A tyrosine on a helix of the target, a DUF952 domain-containing protein, lies where the first and sixth helices of a 92-residue minibinder meet its surface. Every structure described here, and every judgement that a substitution strengthens, weakens or preserves binding, is computed rather than measured.

Target sequence: MRNLYRIVKADTWKEAKEIGHIPRCGNDERRNRIHLNVHEAVEYVAAKYYVPDEQPLAIEFDTSSFLENIEWLEPTDELPWKQPLVDIPNLPIHAVVAIHQLDPGLVDGKNTYKLRKVTQDTARHS

Starting binder sequence: SDIEFLFSYLDDEQDRILRELLRRYGIEVVVEAIKEAIRRTSSSASVRELARAFFEALRRRYRGRGDDRFFDYLFRSEAFFRVLEKLRNVFQ

Co-folded model of the target and the binder:
Amino acid sequence: MRNLYRIVKADTWKEAKEIGHIPRCGNDERRNRIHLNVHEAVEYVAAKYYVPDEQPLAIEFDTSSFLENIEWLEPTDELPWKQPLVDIPNLPIHAVVAIHQLDPGLVDGKNTYKLRKVTQDTARHS
Amino acid sequence: SDIEFLFSYLDDEQDRILRELLRRYGIEVVVEAIKEAIRRTSSSASVRELARAFFEALRRRYRGRGDDRFFDYLFRSEAFFRVLEKLRNVFQ
């Protein structure tokens, strides 16, 4: 069983807490599939697709309640990891296991993020 | 392409703006225009400088009537500047 990640702007996460699920973006609606990321892709995706003032978070999901609804796309040159697409109406808040920070930076003038994971060794039950 | 992946990461206003750009100019023209804009500006250029270079690159590639009203609208849009920053991150 593998946890998967959705990068979400801080404002979108605030909304998600109020409505009980992560809202779909326009592309999720058009494809009727919710895009997630494997752990290894998170820093790369954040760096390419989120600017620092958007304050992106890496939301970690337990996939056990929708495992059979995950379609895995093959890697591409643009995104060299398998890409999980989820066929459910919305990502539920109850599947969230952690909210991780993405610390912005610049390397050679290029946008970067460092994933700072929350609660690695505590008595957290999963 | 990277532009197609970018749509997975846009909020609704950014999504609407990029879709309108693609509708008006086509993906090939938009991609070539942003690549040219990046080449013609320094890596430290403001997003406003990048936008001006992008508009010029679109003008060079697009034969329709002037899009000055549309460009004026975009130049006032925070969502457009965020789309441009993301495009720079993708193609830089």

That tyrosine, Y49, initially touches binder residues L6, Y9, K86 and V90. Around it the target presents the largely nonpolar V45, Y50 and V51, along with charged residues including K9, R30, K48, E54 and E78. All substitutions are in the binder, and each variant is built on and compared with the parent sequence, the best design up to that point.

## Positions 8, 82 and 86

The S8->A + R82->S + K86->Q variant, modelled in complex with the target, is seemingly a much weaker binder. In the parent, S8 of helix 1 hydrogen-bonds to target N27, while R82 and K86 of helix 6 form salt bridges with target D53 and E54. The variant cannot be placed reliably, perhaps for want of these polar links, although their separate contributions are unresolved.

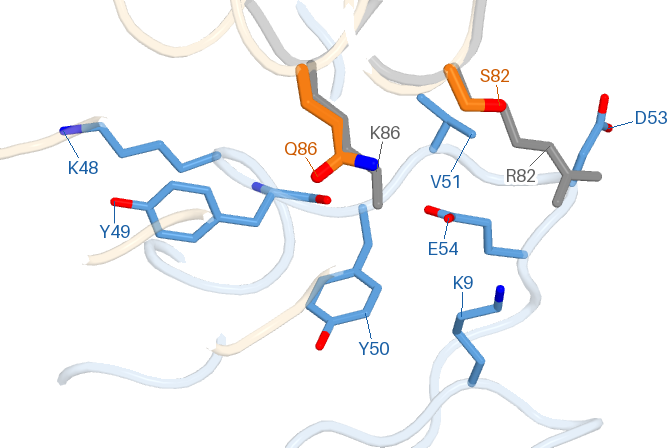
K86->Q and R82->S, with old side chains in gray, new ones in orange, and target residues including Y49, D53 and E54 in blue. Throughout, dashed lines are the polar contacts of just the one model drawn; the text counts only contacts that most of the models share.

## Position 90

The complex between the target and the V90->A variant is predicted to hold together far less tightly than the parent complex. V90, on helix 6, rests against target Y49, and with alanine no dependable binding mode emerges. A lone methyl group is probably too small to cover the ring.

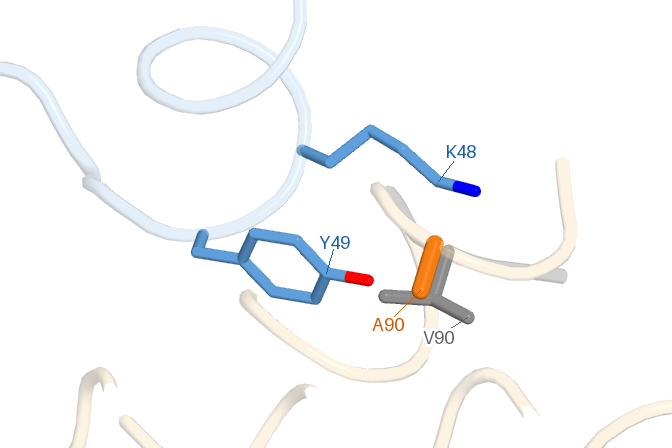
V90->A beside target K48 and Y49.

## Positions 6, 9 and 85

The predicted effect of L6->F + Y9->F + E85->D on binding is detrimental. F6 still meets target Y49, and D85 still meets target V51. F9 stays against target V45, Y49 and Y50 but lacks the hydroxyl that bonded to target H35, one possible cause among these simultaneous changes.

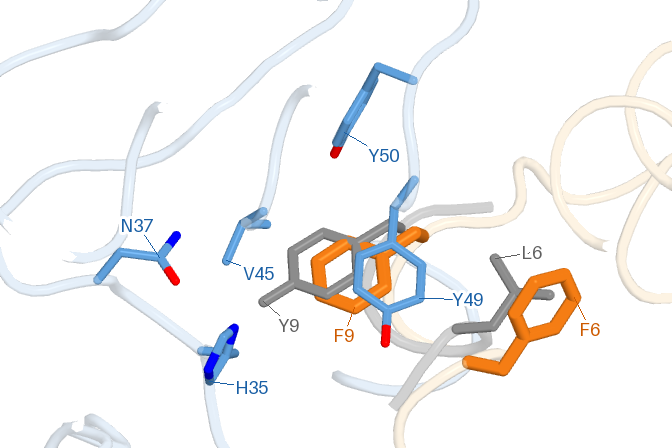
Y9->F and L6->F among target H35, V45, Y49 and Y50.

## Positions 1, 9 and 15

When modelled, the S1->R + Y9->F + D15->L variant appears a much weaker binder. The terminal arginine finds no lasting partner, and F9 loses target H35 and V45. On helix 2, L15 exchanges a salt bridge with target R30 for contact with target N27. These losses may add up, especially as binder F5 and F7 also leave their former partners.

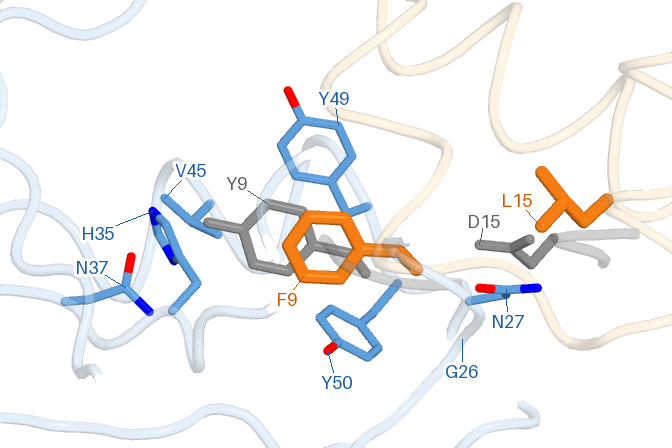
Y9->F and D15->L with target N27, H35, Y49 and Y50.

## Positions 2, 5 and 15

The target is predicted to bind the D2->R + F5->N + D15->Y variant more tightly than the parent. R2 gives up a salt bridge with target K48 but lies against target E78, whose charge it complements. N5 retains little of the phenylalanine's packing against target E78 and Q83, while Y15 replaces the salt bridge to target R30 with packing, a common arrangement for an aromatic ring and an arginine. No substitution can be credited alone, and all three enter the parent sequence.

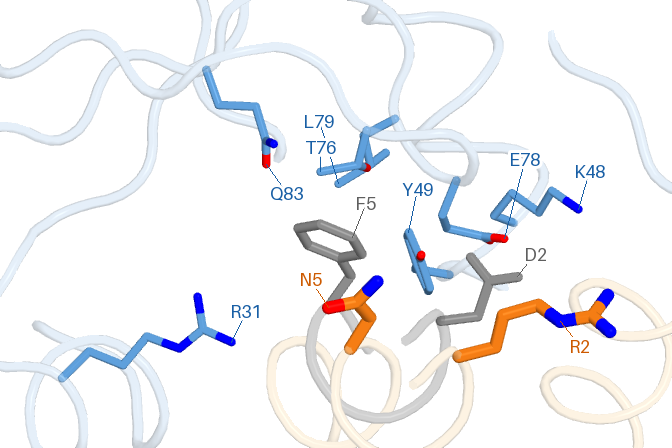
F5->N and D2->R near target K48, Y49, E78 and Q83.

## Position 6

The computed effect of L6->R is severely detrimental. L6 lies against target Y49, whereas the arginine variant has no convincing docked arrangement. A charge is probably costly to bury at this nonpolar contact, which phenylalanine was able to maintain.

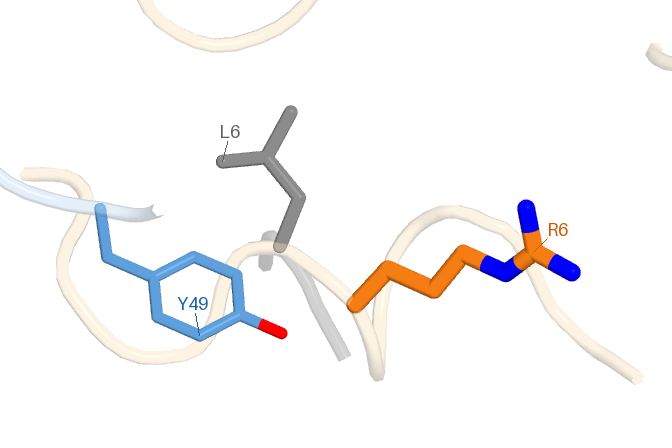
L6->R beside target Y49, with the variant overlaid on the earlier design's pose.

## Position 30

The modelled V30->I variant is seemingly no different as a binder. Neither side chain at this helix 3 position makes sustained contact with the target, and the parent keeps valine.

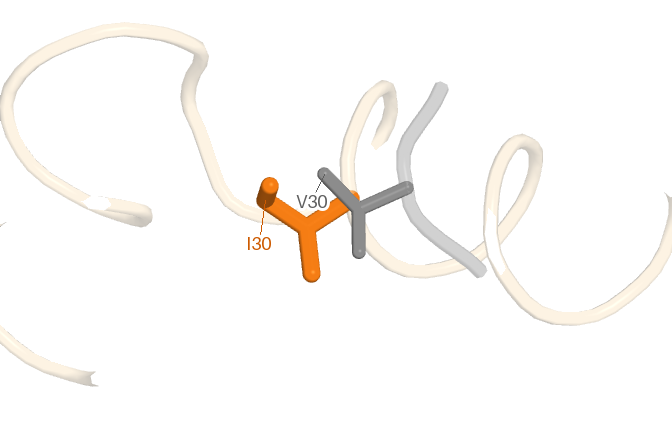
V30->I, with no target residue near enough to draw.

## Positions 9, 43 and 89

The complex with the Y9->R + S43->K + N89->D variant is expected to be far weaker than the parent complex. In the parent, Y9 sits against target V45, Y49 and Y50, loop residue S43 grazes target D108 and G109, and N89 makes hydrogen bonds with target A47 and K48. The variant's placement is uncertain. Charge in the aromatic cluster or loss of the asparagine's hydrogen-bond donor could each contribute.

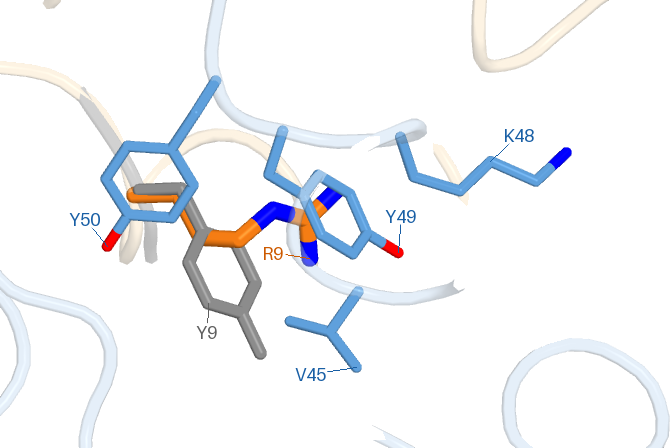
Y9->R among target V45, K48, Y49 and Y50, superimposed on the earlier design's pose.

## Position 86

K86->V has a strongly detrimental predicted effect. The lysine runs along target Y49 and V51, bonds to the Y49 backbone and pairs with target E54. Valine offers neither the reach nor the charge, which may be why no reliable complex is found.

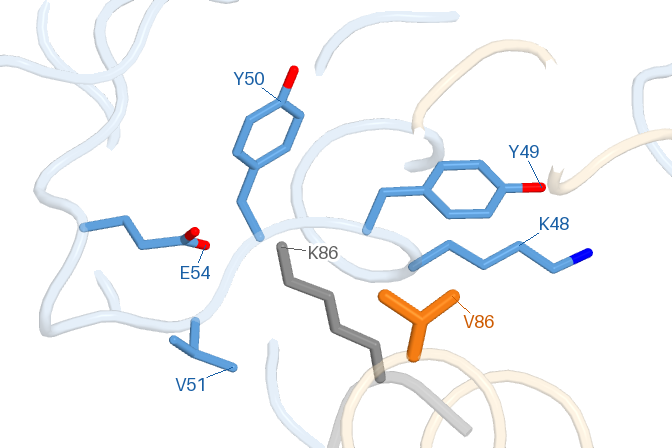
K86->V near target Y49, V51 and E54.

## Position 7

The F7->A variant, modelled with the target, is seemingly a stronger binder. Both residues only brush target R30, but the neighbouring binder residue S8 gains a backbone hydrogen bond to target N27. Removing a bulky, little-used ring may let helix 1 settle more favorably. A7 is carried forward.

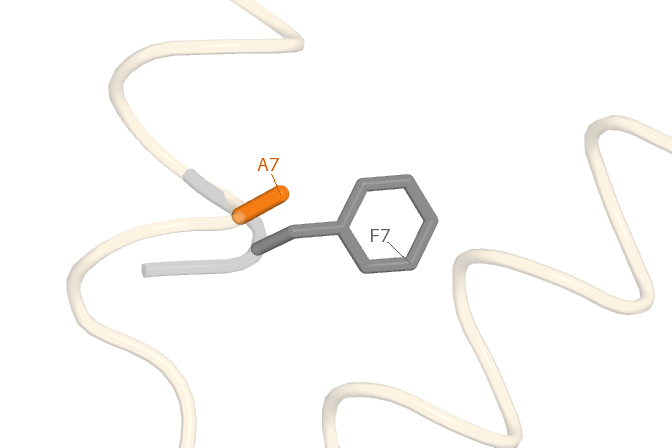
F7->A, with no target residue within drawing distance.

## Position 8

The target is predicted to hold the S8->Q variant less tightly than the parent. Glutamine preserves the contacts with target N27 and adds a hydrogen bond to target R31, so the contacts do not explain the decline.

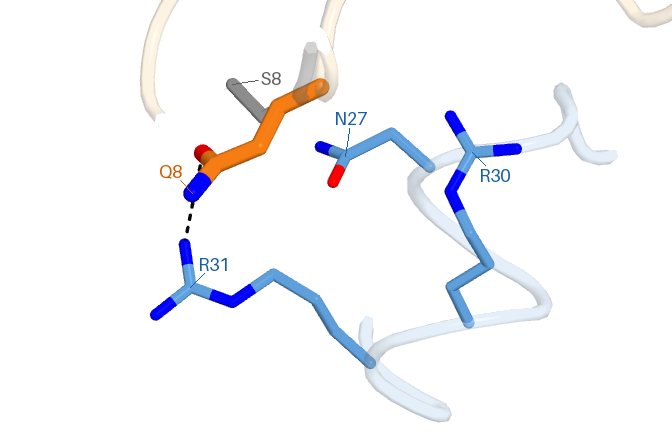
S8->Q with target N27, R30 and R31.

## Position 10

The computed effect of L10->V is unfavorable. Either residue in this loop merely skims target R30, yet binder D11 loses its salt bridge to target K9, and binder S8 its backbone bond to target N27. The β-branched valine may reshape the loop and displace its neighbours.

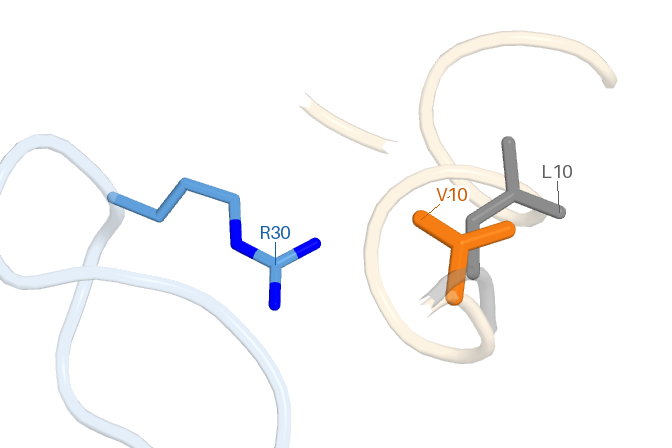
L10->V near target R30.

## Positions 14 and 85

In the model, the Q14->E + E85->L variant appears a stronger binder. L85 keeps the contact with target V51 and offers it a nonpolar partner, whereas E14 trades a hydrogen bond to target E54 for a nearby like charge. Chemistry suggests leucine as the source of the gain, but neither substitution is tested alone. Both join the parent sequence.

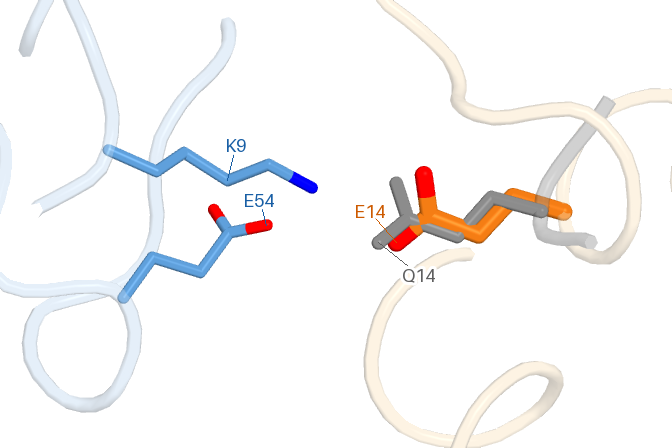
Q14->E with target K9 and E54.

## Position 60

The complex with the R60->S variant is predicted to be about as tight as the parent complex. This helix 4 position has no persistent target partner in either form, and arginine is retained.

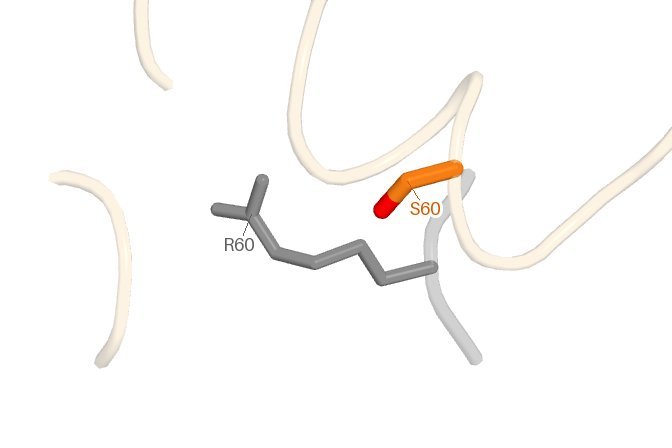
R60->S, with no target residue close enough to show.

## Position 86 revisited

The predicted effect of K86->H is strongly detrimental. Histidine still touches target V51, but loses target Y49 and makes a hydrogen bond to target E54 in place of the salt bridge. Binder D11 and R82 also lose contacts. Together with the valine result, this suggests that the position needs lysine's combination of length and charge.

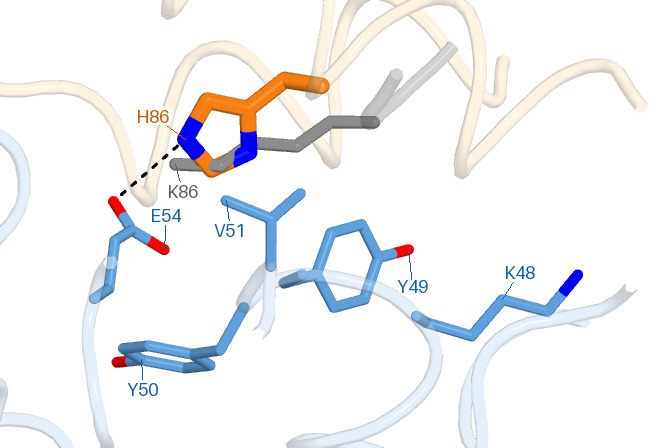
K86->H near target Y49, V51 and E54.

## Positions 2 and 10

The R2->L + L10->E variant is modelled as a far weaker binder. L2 remains against target E78, without a complementary charge. E10 acquires packing and hydrogen bonds around target K9, T12 and Y50, while binder A7, S8 and Y9 lose contacts with target R30, N27 and V45, respectively. The new loop interactions may come at the expense of helix 1.

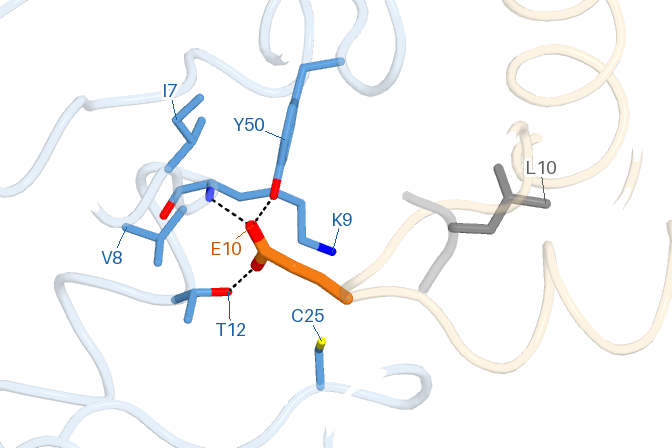
L10->E among target V8, K9, T12, C25 and Y50, with the old binder overlaid on the new pose.

## Positions 2 and 8

The target is expected to bind the R2->M + S8->N variant about as tightly as the parent. M2 and N8 stay against target E78 and N27, respectively, and each adds a backbone hydrogen bond to its partner. These bring no evident net benefit, and the parent is unchanged.

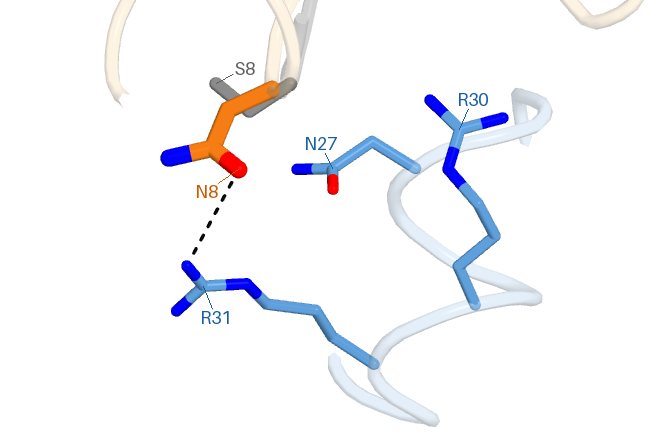
S8->N with target N27, R30 and R31.

## Positions 2, 8 and 38

The computed effect of R2->D + S8->N + I38->V is detrimental. D2 places a negative charge near target E78, N8 behaves as in the preceding variant, and V38 on helix 3 has no stable target contact. Repulsion at position 2 is a plausible cause, although an effect of V38 on the binder's fold cannot be excluded.

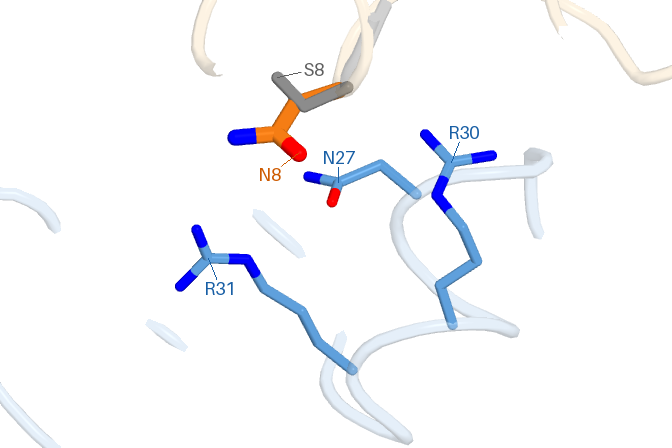
S8->N in this triple variant, beside target N27, R30 and R31.

## The resulting design

The best design carries D2->R + F5->N + F7->A + Q14->E + D15->Y + E85->L. Its interface is modelled with confidence, and it is predicted to bind far better than the starting design.

Final binder sequence: SRIENLASYLDDEEYRILRELLRRYGIEVVVEAIKEAIRRTSSSASVRELARAFFEALRRRYRGRGDDRFFDYLFRSEAFFRVLLKLRNVFQ

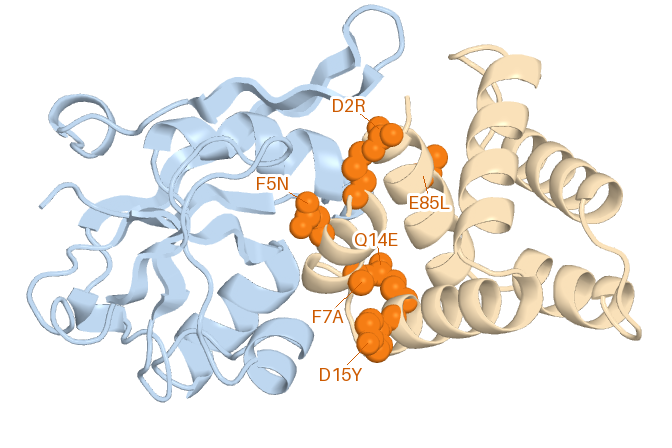
The final complex, with the target in pale blue, the binder in pale orange, and side chains that differ from the start as orange spheres.

The predictions favor a binder that encloses target Y49 between two helices, using leucine at position 6, tyrosine at 9, lysine at 86 and valine at 90. The tyrosine also reaches target V45, Y50 and H35, and the lysine pairs with target E54. Around this core, the favored design sets D11 against target K9 and N89 against target A47 and K48, with a small residue at 7, serine or possibly asparagine at 8, and leucine at 10. R2 by target E78, Y15 on target R30 and L85 on target V51 also appear suitable, although each is supported only in combination with other substitutions.

The predictions disfavor arginine at position 6, alanine at 90, valine or histidine at 86, glutamine at 8 and valine at 10. Less directly, they argue against replacing Y9 or placing an acid at position 2. Additional hydrogen bonds do not by themselves improve predicted binding, and the safer course appears to be to preserve the packing around target Y49 while adjusting the edges of the interface.